Q: The starting design is a 93-residue minibinder: SRLEEILKEIIEANPDDPEAYQSLLADMKELSKKNPDDVDRFIEFLSVVLKYADQLTDEVIDGLVEVLVSIDSENSGAAQAQVYKALMEIKNR

Its target is a PPOX class probable F420-dependent enzyme from Actinomycetes: MPDLLGEDLLALLPCPSTCYIATLMPDGSPQLTQTWVDTDGRHMLINSVETHQKTRNIARDPRIALAVADPADPTVYVQVRGRVAEVRKDGAVEHIESLSQMYLGGPYPWFGGRDQVRVIYVIEPDRIRAPADSAGPAGRGPLQSGSQTPHVV

Predicted starting complex, target first:
Amino acid sequence: MPDLLGEDLLALLPCPSTCYIATLMPDGSPQLTQTWVDTDGRHMLINSVETHQKTRNIARDPRIALAVADPADPTVYVQVRGRVAEVRKDGAVEHIESLSQMYLGGPYPWFGGRDQVRVIYVIEPDRIRAPADSAGPAGRGPLQSGSQTPHVV
Amino acid sequence: SRLEEILKEIIEANPDDPEAYQSLLADMKELSKKNPDDVDRFIEFLSVVLKYADQLTDEVIDGLVEVLVSIDSENSGAAQAQVYKALMEIKNR
């Protein structure tokens, strides 16, 4: 399987990036929420709660869109369209604790109580758009490959 | 607002009346849960908490963290986490 994440996204995901995820409500309208995100090198991973609206949305229609922004410069971000290939319970507690270490610098505080059931959204990107090379004088010139990718700290 | 009034009372609470303090925390917890998916309500809670950050004792921070952690918010989870981190940083000063 080809690696669909690309160099720009792989550089951004190992840090506490700002991520917005769009899912589809039953009437087809989008739901947008901010969330934490990382990767295992092959898929993008988001941790959520089994009973949350976005989890029900994904179960009905797995198509999603993401924006993942550099926390140091929110005008520089990667756009992703794709789908949730799997909603996984196995390993989800370990995953939210790992995300918490990256984003909070400590253990996950279990917002809403420990009786929640955590899940991982295993995301397959279909299309990834990295920002244009902003260091170039013309901005989005003929070479729109990103030599100025968001910096991973 | 009622949340702001309760927070002011918690900040000014007489330390010799722990029952009144616990009652104020319970009231704040109940108000914070009335609309758990309401972004405006949650942002209002965050704004009130952070407005008084320099006046907060460790005991009050612990109570506010307890309220914050009790909230299940799909829509405001990132903001919730940011306030949690800010409160813990204030406590560790």

How does the binder sit?

A: It uses its fourth and fifth helices and the loop between them. Binder Val69, Ile71, Gln80, Ala81 and Tyr84 gather around the target loop carrying Pro109, Phe111 and Gly112. Binder Asp72 hydrogen-bonds to target His52, and binder Glu74 forms a salt bridge with target Lys54. Binder Ala78 meets target Gln34, while binder Lys85 reaches target Tyr103 and Leu104. Every structure here, and every gain, loss or tie, is computed rather than measured.

Q: Does R41L/V69Q/G77F strengthen how the binder holds onto the target?

A: Yes, it strengthens predicted binding, and all three edits carry forward. Binder Phe77 lies against target Trp36, Tyr108 and Phe111, where glycine had no lasting contact. Binder Gln69 trades valine's contact with target Phe111 for a hydrogen bond to the target's Pro109 backbone. Binder Ala81 also loses target Phe111, and position 41 stays off the interface. This variant alone cannot divide the credit.

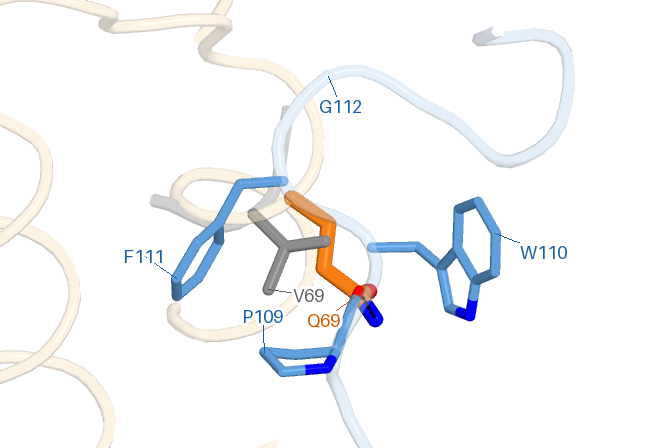
V69Q, with the old side chain gray, the new one orange, and target Pro109, Trp110, Phe111 and Gly112 blue. Dashes in these pictures mark polar contacts in a single prediction; some don't hold up in repeat predictions, and the text doesn't count them.

Q: Good or bad for binding: Q69G?

A: Bad, by prediction. Glycine keeps the backbone hydrogen bond with target Gly112, but has no side chain to touch or hydrogen-bond to target Pro109. It may also loosen the binder's helix.

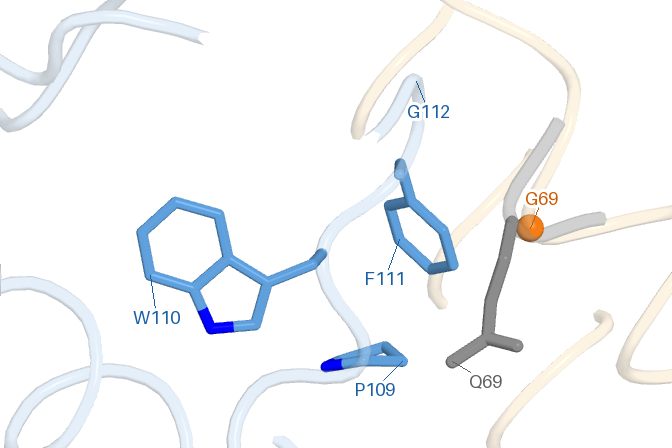
Q69G beside target Pro109 through Gly112.

Q: Would swapping the best design so far for the A78V variant improve it?

A: Yes, it is a predicted improvement, and the edit is kept. Alanine touches only target Gln34, whereas valine also reaches target Thr35, and binder Ala81 regains target Phe111. The branched side chain probably fills this space more snugly.

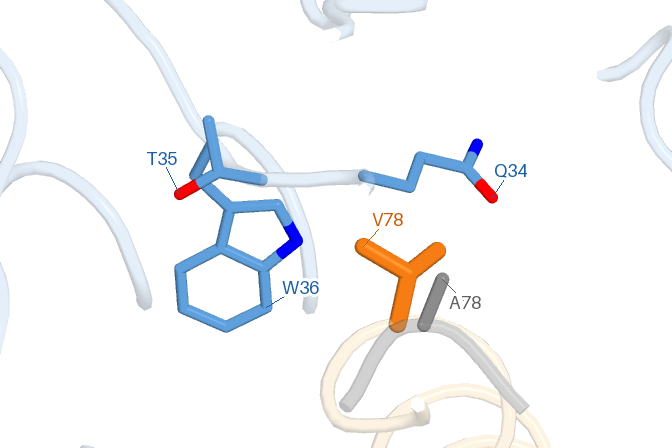
A78V beside target Gln34, Thr35 and Trp36.

Q: Say whether E12A hurts or helps binding.

A: It hurts predicted binding. Neither glutamate nor alanine at this site in the binder's first helix holds a contact with the target, so the contacts do not explain the loss.

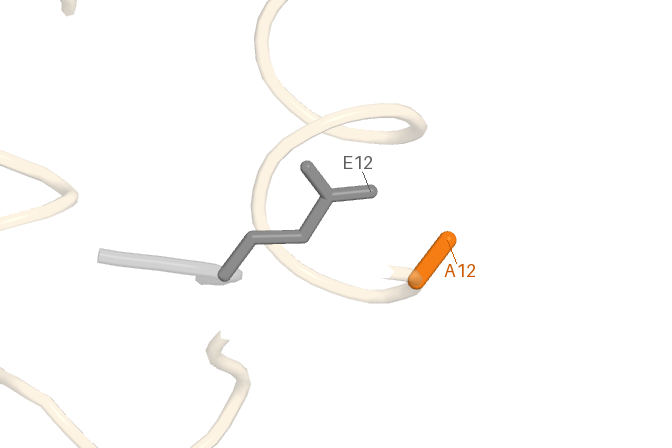
E12A, with the old binder laid onto the new pose and no target residue near enough to draw.

Q: Should Q69F/Q80L/Q82T be considered a gain-of-binding variant?

A: No, it is expected to lose binding. Binder Phe69 touches target Pro109, Trp110 and Gly113, but its ring cannot make glutamine's hydrogen bond. Binder position 80 still meets target Phe111, and position 82 remains out of contact. The missing bond is a plausible cause, though no edit is isolated.

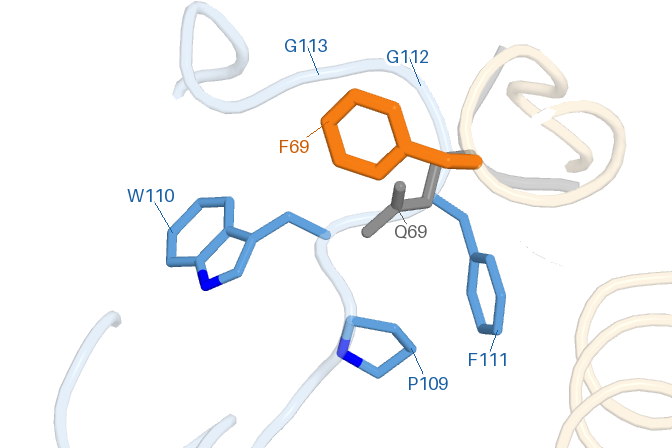
Q69F beside target Pro109 through Gly113.

Q: Does Q69V strengthen the binder's hold?

A: No, modelled binding gets weaker. Restoring the starting valine recovers its contact with target Phe111 but removes the hydrogen bond to target Pro109, and binder Leu68 loses its own contact with that Phe111. Glutamine therefore earns its place, probably because its amide can pair with the target's backbone.

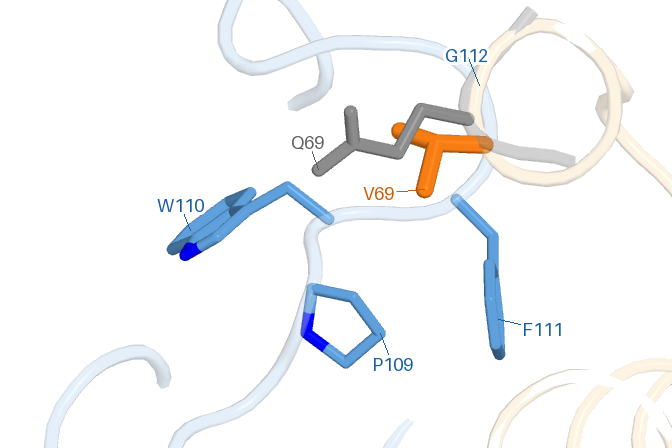
Q69V beside target Pro109 through Gly112.

Q: Good or bad for binding: L46P/Q69V/V78A?

A: Bad, with a large predicted loss. The two reversions give up the hydrogen bond to target Pro109 and the contact with target Thr35, and binder Leu68 again leaves target Phe111. Binder position 46 has no regular target contact either way, but proline could disrupt the third helix and add to the damage.

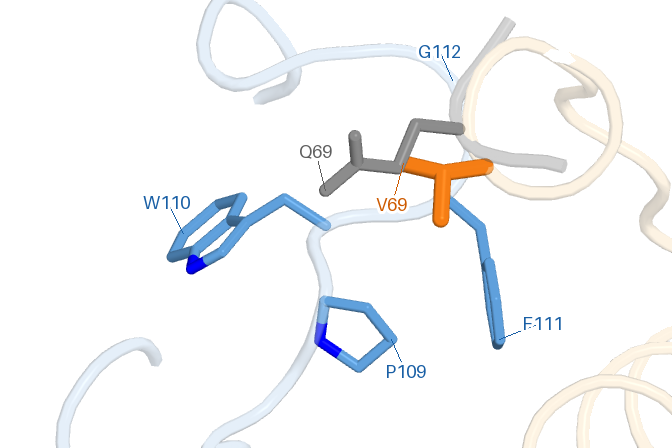
Q69V with target Pro109, Trp110, Phe111 and Gly112.

Q: Would I43W/F77I/K85Y improve on the best design so far?

A: No, it is a major computed setback, and the binder shifts on the target. Binder Ile77 only grazes target Gln34, in place of phenylalanine's aromatic contacts. Binder Tyr85 loses lysine's hold on target Tyr103 and Leu104, while position 43 stays off the interface. Binder Gln69 also stops resting on target Pro109, and binder Tyr84 on target Leu104. The blame cannot be assigned to one edit.

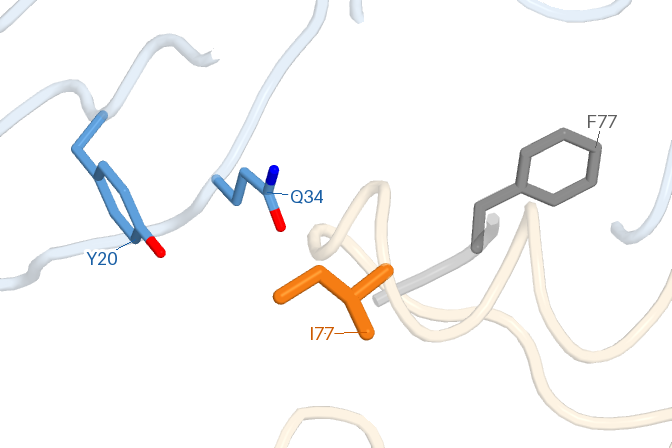
F77I near target Tyr20 and Gln34, with the old binder laid onto the new pose.

Q: Say whether E74H hurts or helps.

A: It hurts, in the prediction. From the binder's loop, glutamate hydrogen-bonds to the backbone of target Gln53 and Lys54 and pairs with that lysine's charge. Histidine keeps contact with target His52 and a hydrogen bond to target Lys54, but loses the salt bridge. Binder Phe77 also leaves target Tyr108 and Phe111, and new contacts with target Thr33 and Thr35 apparently do not compensate.

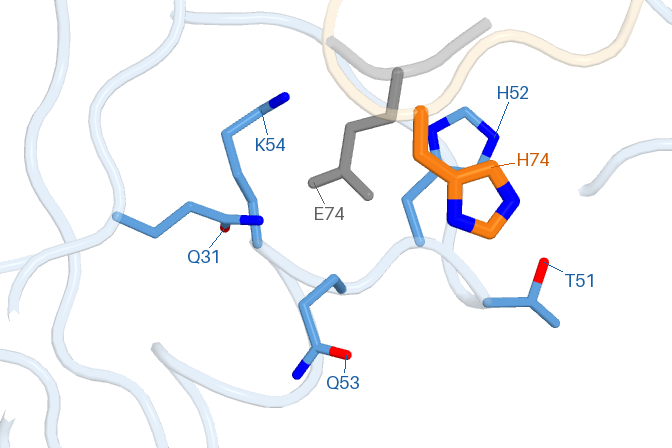
E74H beside target Gln31, His52, Gln53 and Lys54.

Q: Should I43L/L46A/Y84L count as a gain-of-binding variant?

A: No, it loses predicted binding. Binder Leu84 keeps target Pro109 and Phe111 but lacks tyrosine's reach to target Leu104, which binder Ala81 now touches. Binder Leu68 loses target Phe111, and binder Ile71 its backbone bond with target Gly112. The two third-helix edits make no lasting target contact, but could affect the fold.

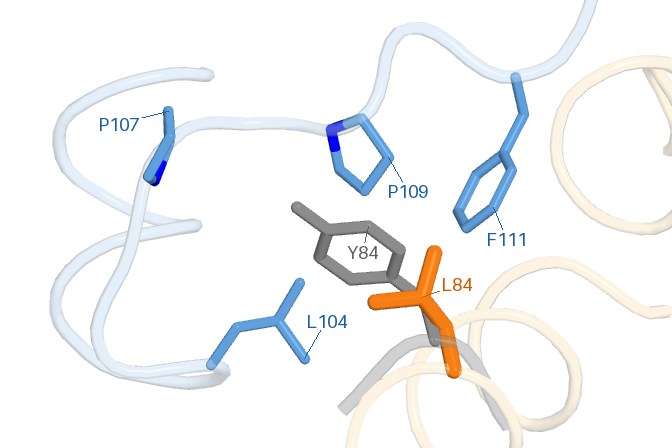
Y84L beside target Leu104, Pro107, Pro109 and Phe111.

Q: Does D40W/L46Q/Q80L strengthen the hold on the target?

A: No, computed binding stays roughly where it was, and the edits are not kept. Binder positions 40 and 46 have no settled target contact before or after. Binder Leu80 rests against target Phe111 as glutamine does, suggesting that this contact does not need an amide.

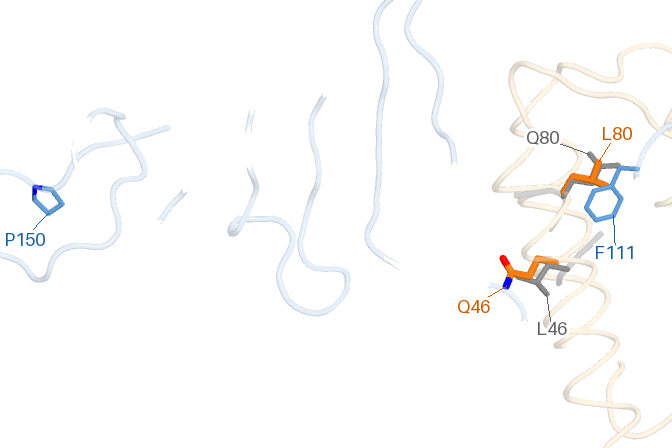
Q80L and L46Q with target Phe111 and Pro150.

Q: Good or bad for binding: L68I/V78S/Q82T?

A: Bad, as modelled. Binder Ile68 only brushes target Phe111, where leucine sits against it. Binder Ser78 keeps target Gln34 but loses Thr35, and binder position 82 still makes no contact. Thinner packing at either of the first two sites could explain the result.

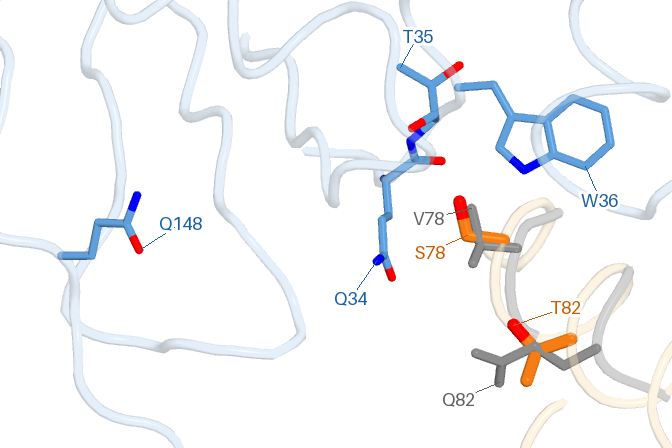
V78S and Q82T with target Gln34, Thr35, Trp36 and Gln148.

Q: Would moving to V78Q/Q82H/Y84N be an improvement?

A: No, the predicted setback is large. Binder Gln78 exchanges target Thr35 for Trp36, binder Asn84 loses target Leu104, and binder position 82 stays out of contact. Binder Lys85 also loses its hydrogen bond to target Tyr103. Despite new contacts elsewhere with target Phe111 and Leu104, polar amides may be poor substitutes for valine and an aromatic ring.

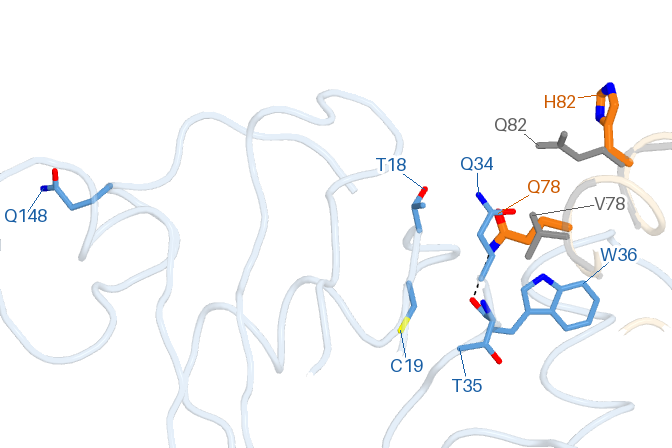
V78Q and Q82H with target Gln34, Thr35, Trp36 and Gln148.

Q: Say whether L68P/D72L/E74R hurts or helps.

A: It hurts predicted binding badly. No reliable pose emerges, so the new contacts are unknown. Proline may break the helix facing target Phe111, leucine cannot make aspartate's hydrogen bond to target His52, and arginine reverses the charge that pairs with target Lys54.

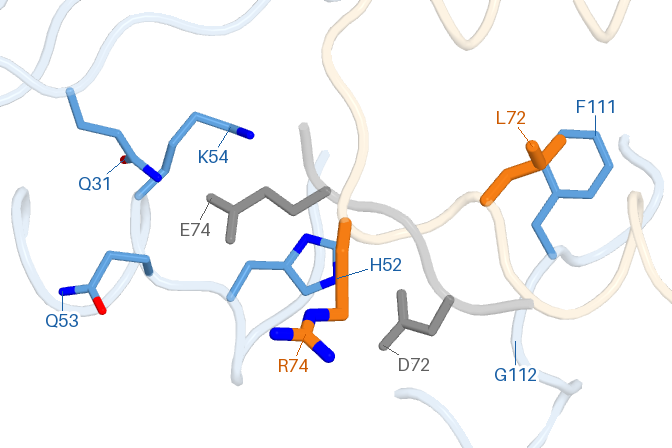
E74R and D72L laid onto the earlier design's pose, near target His52, Gln53 and Lys54.

Q: Should Q69S/E74Y/N75H be considered a gain of binding?

A: No, expected binding falls steeply. Binder Ser69 loses target Pro109, binder Tyr74 loses the salt bridge to target Lys54, and binder Leu68 leaves target Phe111. Binder Tyr74 and His75 both gain contact with target Gln31, and binder Asp72 bonds to target Gln116, but these additions seem unable to offset the losses.

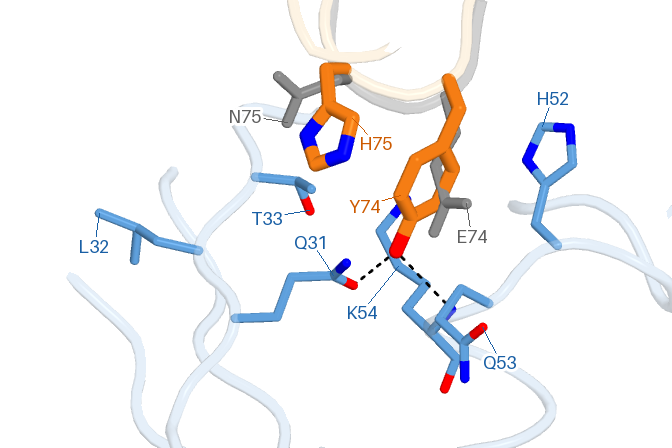
E74Y and N75H beside target Gln31 through Thr33 and His52 through Lys54.

Q: Does F77I alone strengthen the binder's grip?

A: No, predicted binding weakens. Isoleucine keeps target Phe111 but loses target Trp36 and Tyr108. Being hydrophobic is apparently not enough, and a broad, flat ring seems better suited to spanning these aromatic side chains.

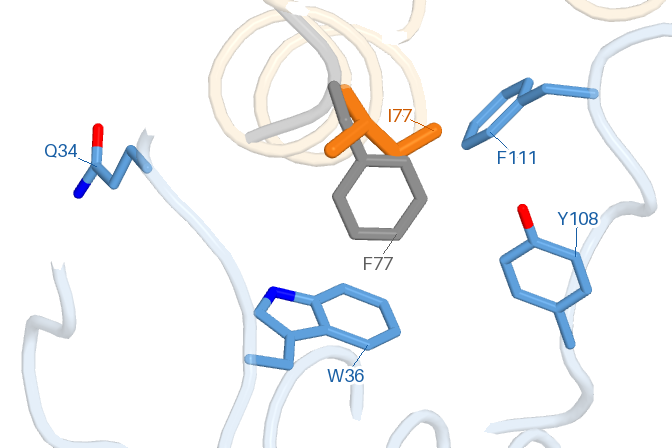
F77I beside target Gln34, Trp36, Tyr108 and Phe111.

Q: Good or bad for binding: L68E/A81P/Y84F?

A: Very bad, by prediction, with a pose too uncertain to read contacts from. Glutamate puts a charge where binder Leu68 meets target Phe111, and proline may distort the helix where binder Ala81 meets target Trp36 and Phe111. The effect of removing binder Tyr84's hydroxyl cannot be separated from these.

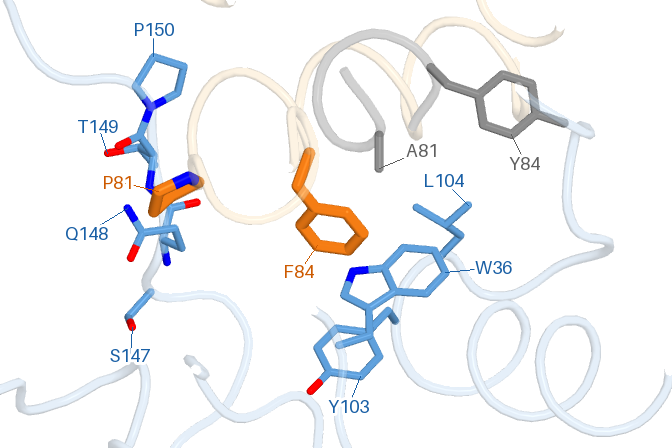
Y84F and A81P laid onto the earlier design's pose, near target Trp36, Tyr103 and Leu104.

Q: Would swapping the best design so far for F77E improve it?

A: No, it is a predicted setback. Glutamate hydrogen-bonds to target Tyr108 and forms a salt bridge with target Arg118, but gives up the ring's packing against target Trp36, Tyr108 and Phe111. Covering that aromatic surface seems worth more than the new polar bonds.

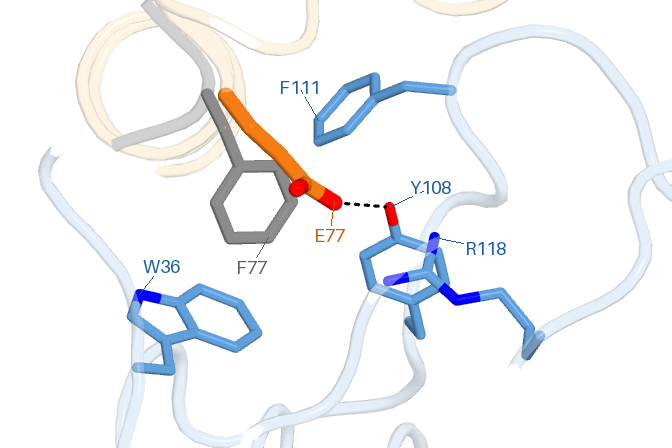
F77E beside target Trp36, Tyr108, Phe111 and Arg118.

Q: Which design comes out best overall?

A: The one carrying R41L/V69Q/G77F/A78V, which has a confidently modelled interface and is predicted to bind far better than the start: SRLEEILKEIIEANPDDPEAYQSLLADMKELSKKNPDDVDLFIEFLSVVLKYADQLTDEVIDGLVEVLQSIDSENSFVAQAQVYKALMEIKNR

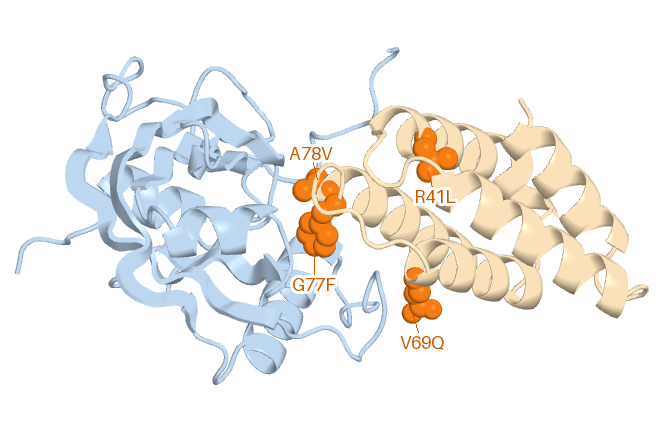
The final complex, with the target pale blue, the binder pale orange and the side chains that differ from the start as orange spheres.

Q: What does this target want from a binder?

A: Single edits give the clearest evidence. The predictions favor glutamine at binder position 69 to bond with the target's Pro109 backbone, and glutamate at 74 to pair with target Lys54. They favor an aromatic ring at binder position 77 across target Trp36, Tyr108 and Phe111, and valine over alanine at 78 against target Gln34 and Thr35.

Combined edits suggest, less firmly, keeping binder Leu68, Ala81, Tyr84 and Lys85 around target Phe111 and Leu104, and binder Asp72 beside target His52. The predictions disfavor giving up the hydrogen bond, salt bridge or ring packing at binder positions 69, 74 and 77, even for new contacts elsewhere. They also caution against proline within the binder's helices, since every variant introducing one fares far worse, though always alongside other edits.